Designing a minibinder against RusA

How can one small helical protein satisfy a surface that mixes nonpolar side chains, acidic groups, histidines and exposed backbone? Covering nonpolar groups is usually favorable, but a polar group that loses its water needs a new partner. That is the problem at this site on the crossover junction endodeoxyribonuclease RusA from Actinomycetes, where a helix, a strand and several loops meet.

The target sequence is: MTAILLGCDIPAAIICADVATGVAEPAITITVHGLPAPQGSKRHVGRGIMVESSAKVKPWRTDVKHAALAIVEALPDWTVLDGPLAVAMTFTFDRPKGHYRTGRNAHLLRETAPTRPAGMPDLSKLVRSTEDALTGVVWKDDARVVEYVRLGKWYAETDADDVLSVPGCVIHVWPLDEAVNTR

The starting minibinder, 69 residues long, is: MSSRAFTSEEAEMEFVSLAFYVEFKVGDDPRAAERFLRRIAEARRLPSLREQRRAIFEIYREIRRFLAQ

Nothing here is measured in a lab: the structures are computed, and each effect is judged from the predicted interface. Every trial mutates the best design so far, called the incumbent, and is compared with it. Target residues are always identified as the target's, and all others belong to the binder.

1. What happens when R4K, E14H, S17N and F57H are made together? In the starting design, R4 sits in the N-terminal loop, with a backbone hydrogen bond to target D159 and a salt bridge to target D161. On helix 1, E14 lies against target L164 and S165 and hydrogen bonds to the latter, while S17 touches target T31 and H33 and bonds to the threonine's backbone. F57, on helix 3, rests on target V166. The variant is predicted to bind worse, so the starting design remains the incumbent. No reliable placement on the target emerges, which leaves no new contacts to inspect. Losing the hydrogen-bonding carboxylate of E14 is one plausible cause, but the four mutations cannot be separated.

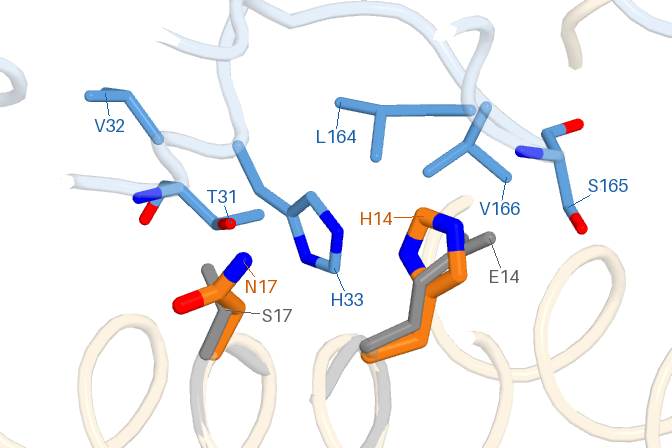
E14H and S17N, with the variant laid onto the earlier design's pose, showing old side chains in gray, new ones in orange and target residues, including T31, H33, L164 and S165, in blue. These views use one predicted model apiece and draw its polar contacts as dashes; a bond that most other predictions lack is treated as absent in the text.

2. How does the combination of R4H, L18Q, K25N and R64L fare? R4 engages target D159 and D161. On helix 1, L18 leans on target H33 and K25 forms a salt bridge with target D63, while R64 on helix 3 lies against target L35. Together these mutations are expected to reduce affinity, and none is kept. The modelled complex is too uncertain to show what the new residues touch. The set removes positive charges that face target aspartates and makes a nonpolar contact polar. Either could be costly, although no single mutation can be blamed.

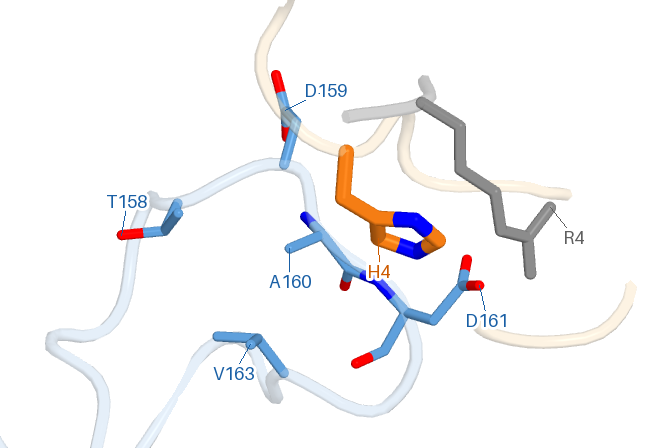
R4H near target D159, A160 and D161, with the variant laid onto the earlier design's pose.

3. What does F24N do on its own? The phenylalanine, on helix 1, lays its ring against H66 and A70 of the target helix. With asparagine in its place, the design is predicted to bind far better and becomes the incumbent. N24 still touches target H66 and now hydrogen bonds to target T62 and D63. The binder also shifts, so that F20 reaches target A67 and I71 and S17 gains a hydrogen bond to the backbone of target H33. A short amide, able to both donate and accept hydrogen bonds, probably suits this polar stretch better than a bulky ring. Removing the ring may also let the rest of helix 1 settle more closely.

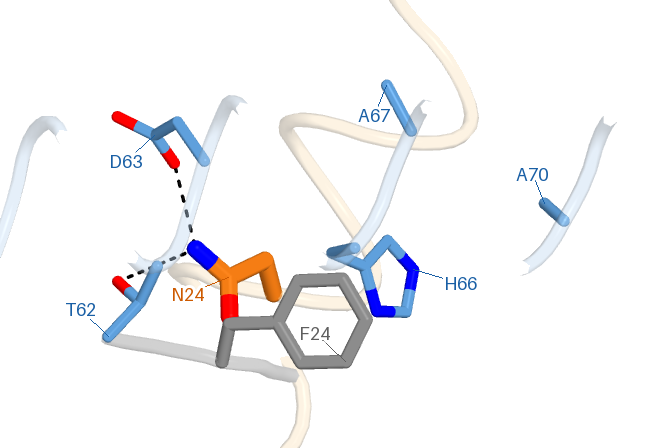
F24N beside target T62, D63, H66, A67 and A70.

4. What follows from Y60F, which removes only a hydroxyl group? Y60 projects from helix 3 onto target V166 and P167. The mutation is expected to enhance affinity, and it joins F24N in the incumbent. F60 keeps those partners and adds target G34 and L35. The binder moves again, bringing M13 against target I14, E23 against target A3 and N24 more snugly against target T62. The patch around the ring is largely nonpolar, so a likely explanation is that phenylalanine can sit in it without the cost of stripping water from a hydroxyl.

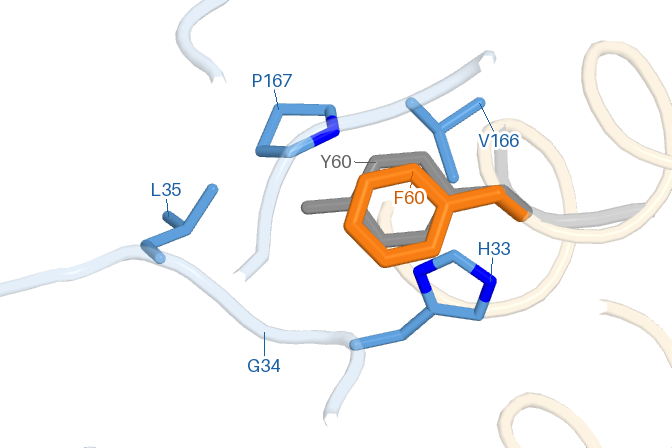
Y60F among target G34, L35, V166 and P167, with the old binder laid onto the new pose.

5. How does the design respond to R4S? In the incumbent, this loop arginine lies against target D161 and forms a salt bridge with it. Predicted binding is about the same, so the incumbent keeps R4. The serine makes no lasting contact with the target. A salt bridge on an exposed, flexible loop may be worth little, since water solvates both charges well. This also hints that position 4 is not the main cause of the losses in trials 1 and 2, although those involve other substitutions in an earlier design.

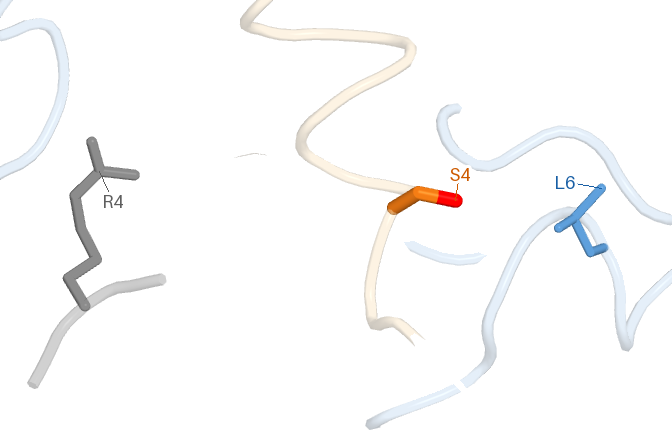
R4S and target L6, with the old binder laid onto the new pose.

6. What is the joint effect of S17A, K25R, R53Q and F57I? On helix 1, S17 touches target T31 and H33 and hydrogen bonds to their backbone, while K25 pairs with target D63 and bonds to the backbone of target P59. On helix 3, R53 hydrogen bonds to target S165 and F57 covers target V166. This variant is predicted to bind better, and all four mutations pass into the incumbent. A17 fits against target T31, V32 and H33, and R25 keeps the salt bridge while resting on target P59. Q53 retains the hydrogen bond to target S165 and lies against it, and I57 touches target S165 and V166. Elsewhere, E14 loses a backbone hydrogen bond with target H33, E23 leaves target A3, and I56 leaves target V166. A closer fit along the target strand and loop may outweigh the lost contacts, but the credit belongs to the set as a whole.

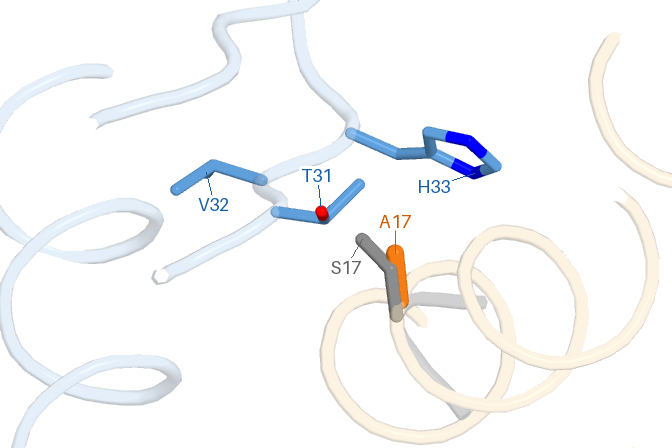
S17A beside target T31, V32 and H33.

7. Does S3F change anything? S3, in the N-terminal loop, only grazes target D159. The expected affinity stays roughly level, and the incumbent stands. F3 finds no stable partner on the target. A large nonpolar side chain generally helps only when it has a surface to cover, and this loop does not appear to hold it against one.

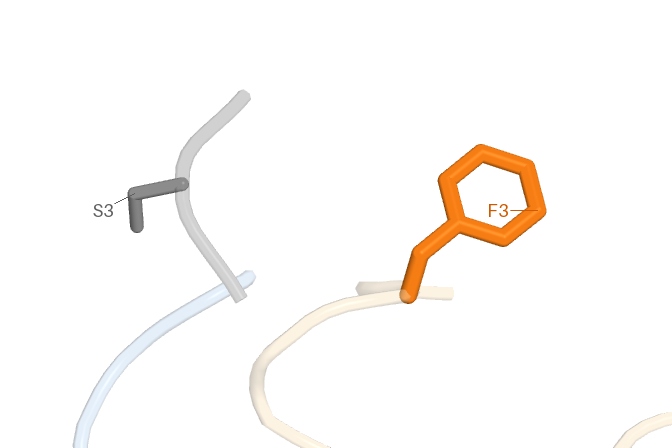
S3F, with the old binder laid onto the new pose and no target residue close enough to be drawn.

8. What happens when F60W enlarges the ring on helix 3? In the incumbent, F60 is surrounded by target H33, G34, L35, V166 and P167. The tryptophan variant is predicted to bind far worse, and F60 stays. The binder no longer has a dependable position on the target, so the reason can only be inferred. An indole is larger than a phenyl ring and carries a polar NH. Since tyrosine also does less well than phenylalanine here, the site seems to favor a plain nonpolar ring and to have little room for more.

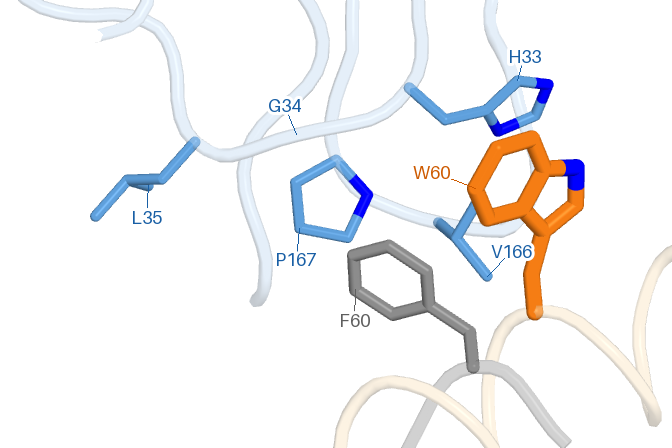
F60W with target H33, G34, L35, V166 and P167.

9. What comes of adding a positive charge with S3R? The serine makes only glancing contact with D159, in an acidic loop of the target. No appreciable change in affinity is predicted, and the mutation is not kept. R3 does reach target E157 and lies against it, though without a salt bridge. Serine, phenylalanine and arginine all fare alike here, which suggests that position 3 contributes little even when it touches the target.

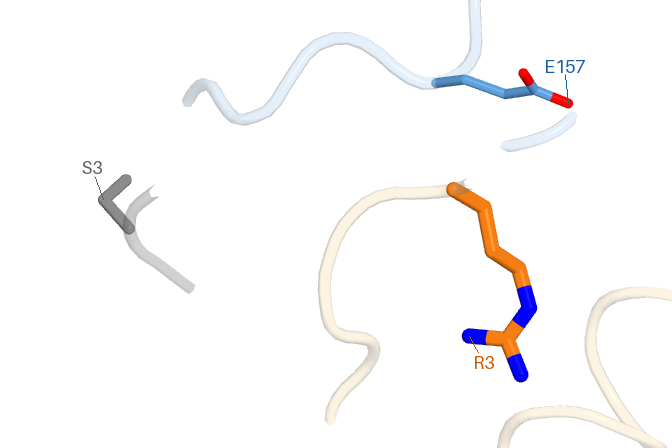
S3R and target E157, with the old binder laid onto the new pose.

10. How does F15I affect the design? F15 belongs to helix 1 but has no persistent contact with the target. The variant is predicted to bind about as well as the incumbent, which is retained. I15 likewise stays out of the interface. Successive residues of a helix point in different directions, which probably explains how a position next to E14 can have so little influence.

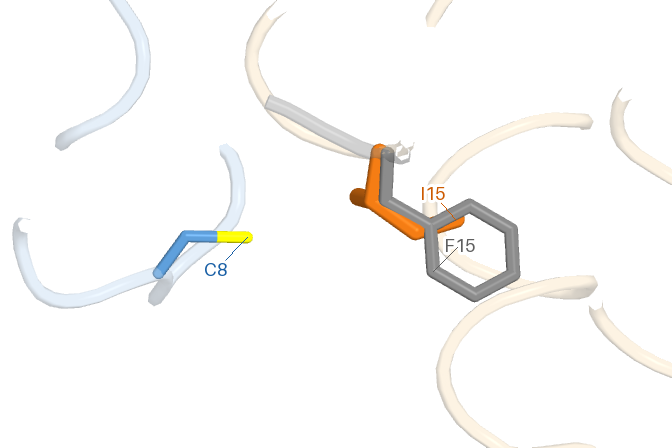
F15I with target C8.

11. What does a larger ring do in F20W? F20, on helix 1, lies across A67, A70 and I71, a nonpolar face of the target helix. The mutation is expected to leave affinity essentially unchanged, so F20 remains. W20 keeps those contacts and extends to target H66, while A17 loses touch with target V32. The gain and the loss may offset each other. This surface appears more accommodating than the one around position 60, where the same substitution is poorly tolerated.

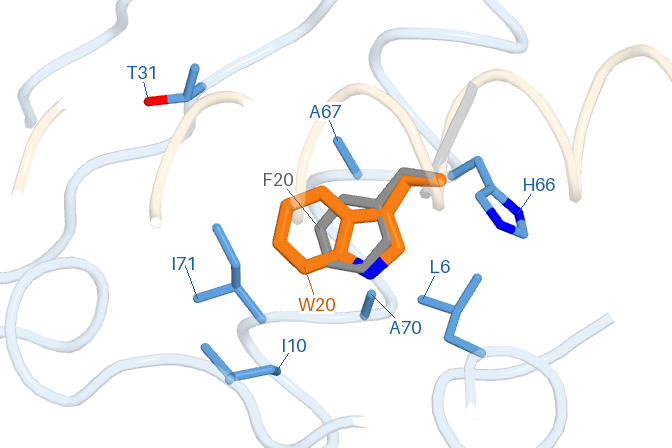
F20W with target residues including H66, A67, A70 and I71.

12. What is the result of R44S, on helix 2? The arginine just brushes target L5. Predicted affinity holds about steady, and the incumbent is unchanged. S44 makes similarly faint contact with target C8. Elsewhere, F20 meets target H66, and both N24 and R25 gain hydrogen bonds to target K58 that involve backbone atoms. These added contacts do not explain the level outcome, a reminder that more contacts need not mean a better design.

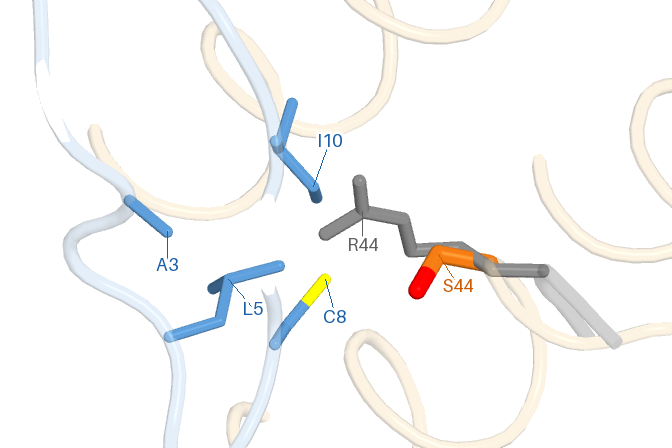
R44S near target A3, L5, C8 and I10.

13. Does it matter if L37K replaces a nonpolar side chain with a charged one? L37, also on helix 2, has no regular partner on the target. The two designs are predicted to bind about equally well, and the leucine stays. K37 does not engage the target either, although F20 picks up a contact with target H66. Along with trial 12, this suggests that these helix 2 positions lie outside the working interface.

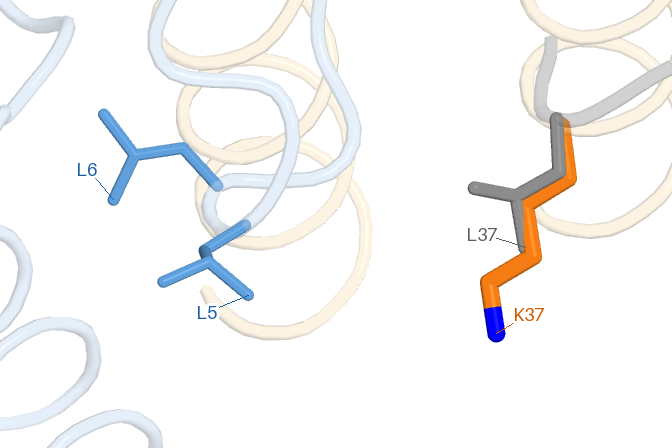
L37K with target L5 and L6.

14. How do M1N, S2D, A17Q and R44M act together? In the binder's N-terminal loop, M1 has no settled contact and S2 skims target D159. R44 lightly touches target L5, while A17 sits directly against target T31, V32 and H33. The combination is expected to reduce affinity greatly and is dropped. N1, D2 and M44 make no sustained contact, and Q17 touches target T31 and H33 but not the valine between them. The binder shifts: V16 meets target I10 and E23 meets the target's M1, but E14 loses a hydrogen bond to target H33, and F20 comes away from target A67 and I71. A17Q is the likeliest cause, since a long side chain at a close contact could push helix 1 out of place. It is not tested alone, however, and D2 also adds negative charge near the acidic target loop.

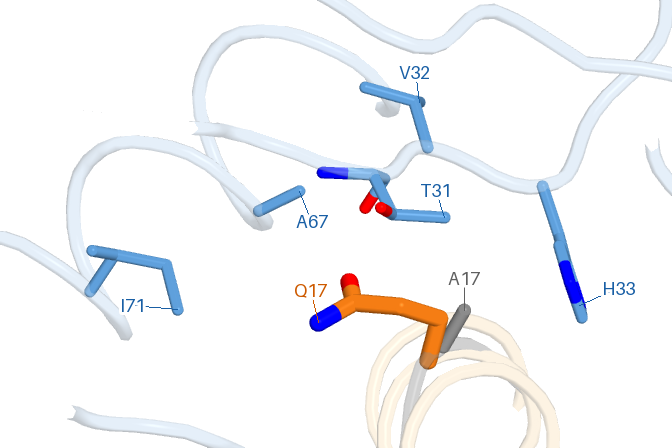
A17Q with target T31, V32, H33, A67 and I71.

15. What does reversing a charge with E12R do? E12 is on helix 1 and makes no consistent contact with the target. The change is predicted to be about neutral for binding, so the incumbent keeps E12. R12 finds no lasting partner either, and presumably neither charge comes close enough to the target to matter.

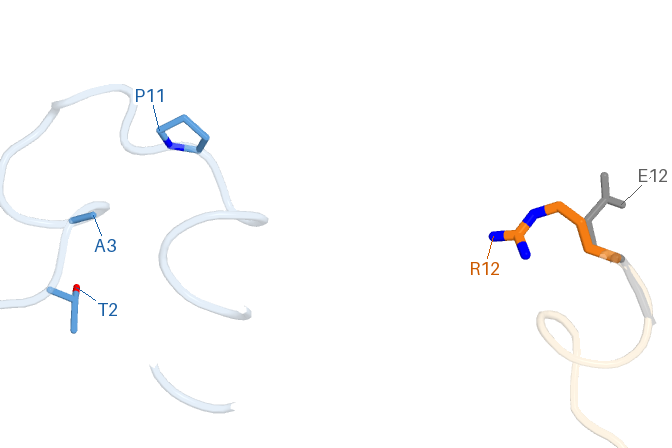
E12R with target T2, A3 and P11.

The best design overall is the incumbent from trial 6. It carries S17A, F24N, K25R, R53Q, F57I and Y60F, and is predicted to bind far better than the starting design, with a confidently modelled interface.

Its sequence is: MSSRAFTSEEAEMEFVALAFYVENRVGDDPRAAERFLRRIAEARRLPSLREQQRAIIEIFREIRRFLAQ

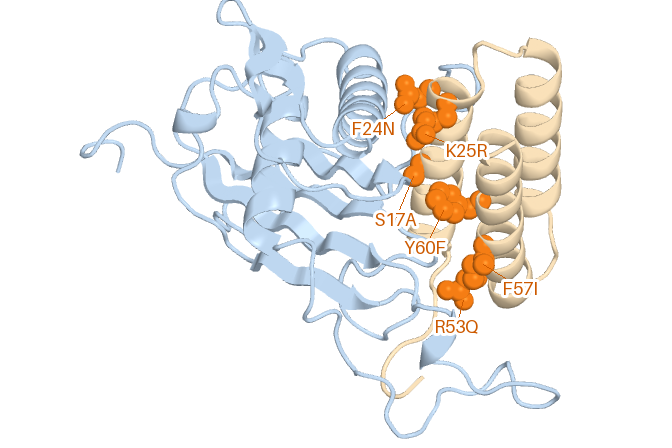
The whole final complex, with the target in pale blue, the binder in pale orange and the side chains that differ from the start as orange spheres.

The predictions favor a binder that meets this target with helices 1 and 3. The clearest preferences, each shown by a single mutation, are at positions 24 and 60. Position 24 is best served by a small polar side chain, asparagine, that hydrogen bonds to target T62 and D63. Position 60 is best served by phenylalanine, set among target H33, G34, L35, V166 and P167. At position 20, either phenylalanine or tryptophan can cover target A67, A70 and I71.

Other preferences rest on grouped mutations or modelled contacts alone and are less certain. They point to a small residue at 17 against the target strand, a positive charge at 25 for target D63, and glutamate at 14 to hydrogen bond with target H33 and S165. Q53 and I57 fit the loop at target S165 and V166, L18 and Y21 flank target H33, E23 bonds to target H66, and R64 lies against target L35.

The predictions argue against phenylalanine at 24, tyrosine and especially tryptophan at 60, and probably longer side chains at 17. Replacing several contact residues at once is risky and obscures the cause of any change. The single mutations tried at 3, 4, 12, 15, 37 and 44 make little difference to predicted binding, so effort is better spent matching size and polarity where the two helices press against the target.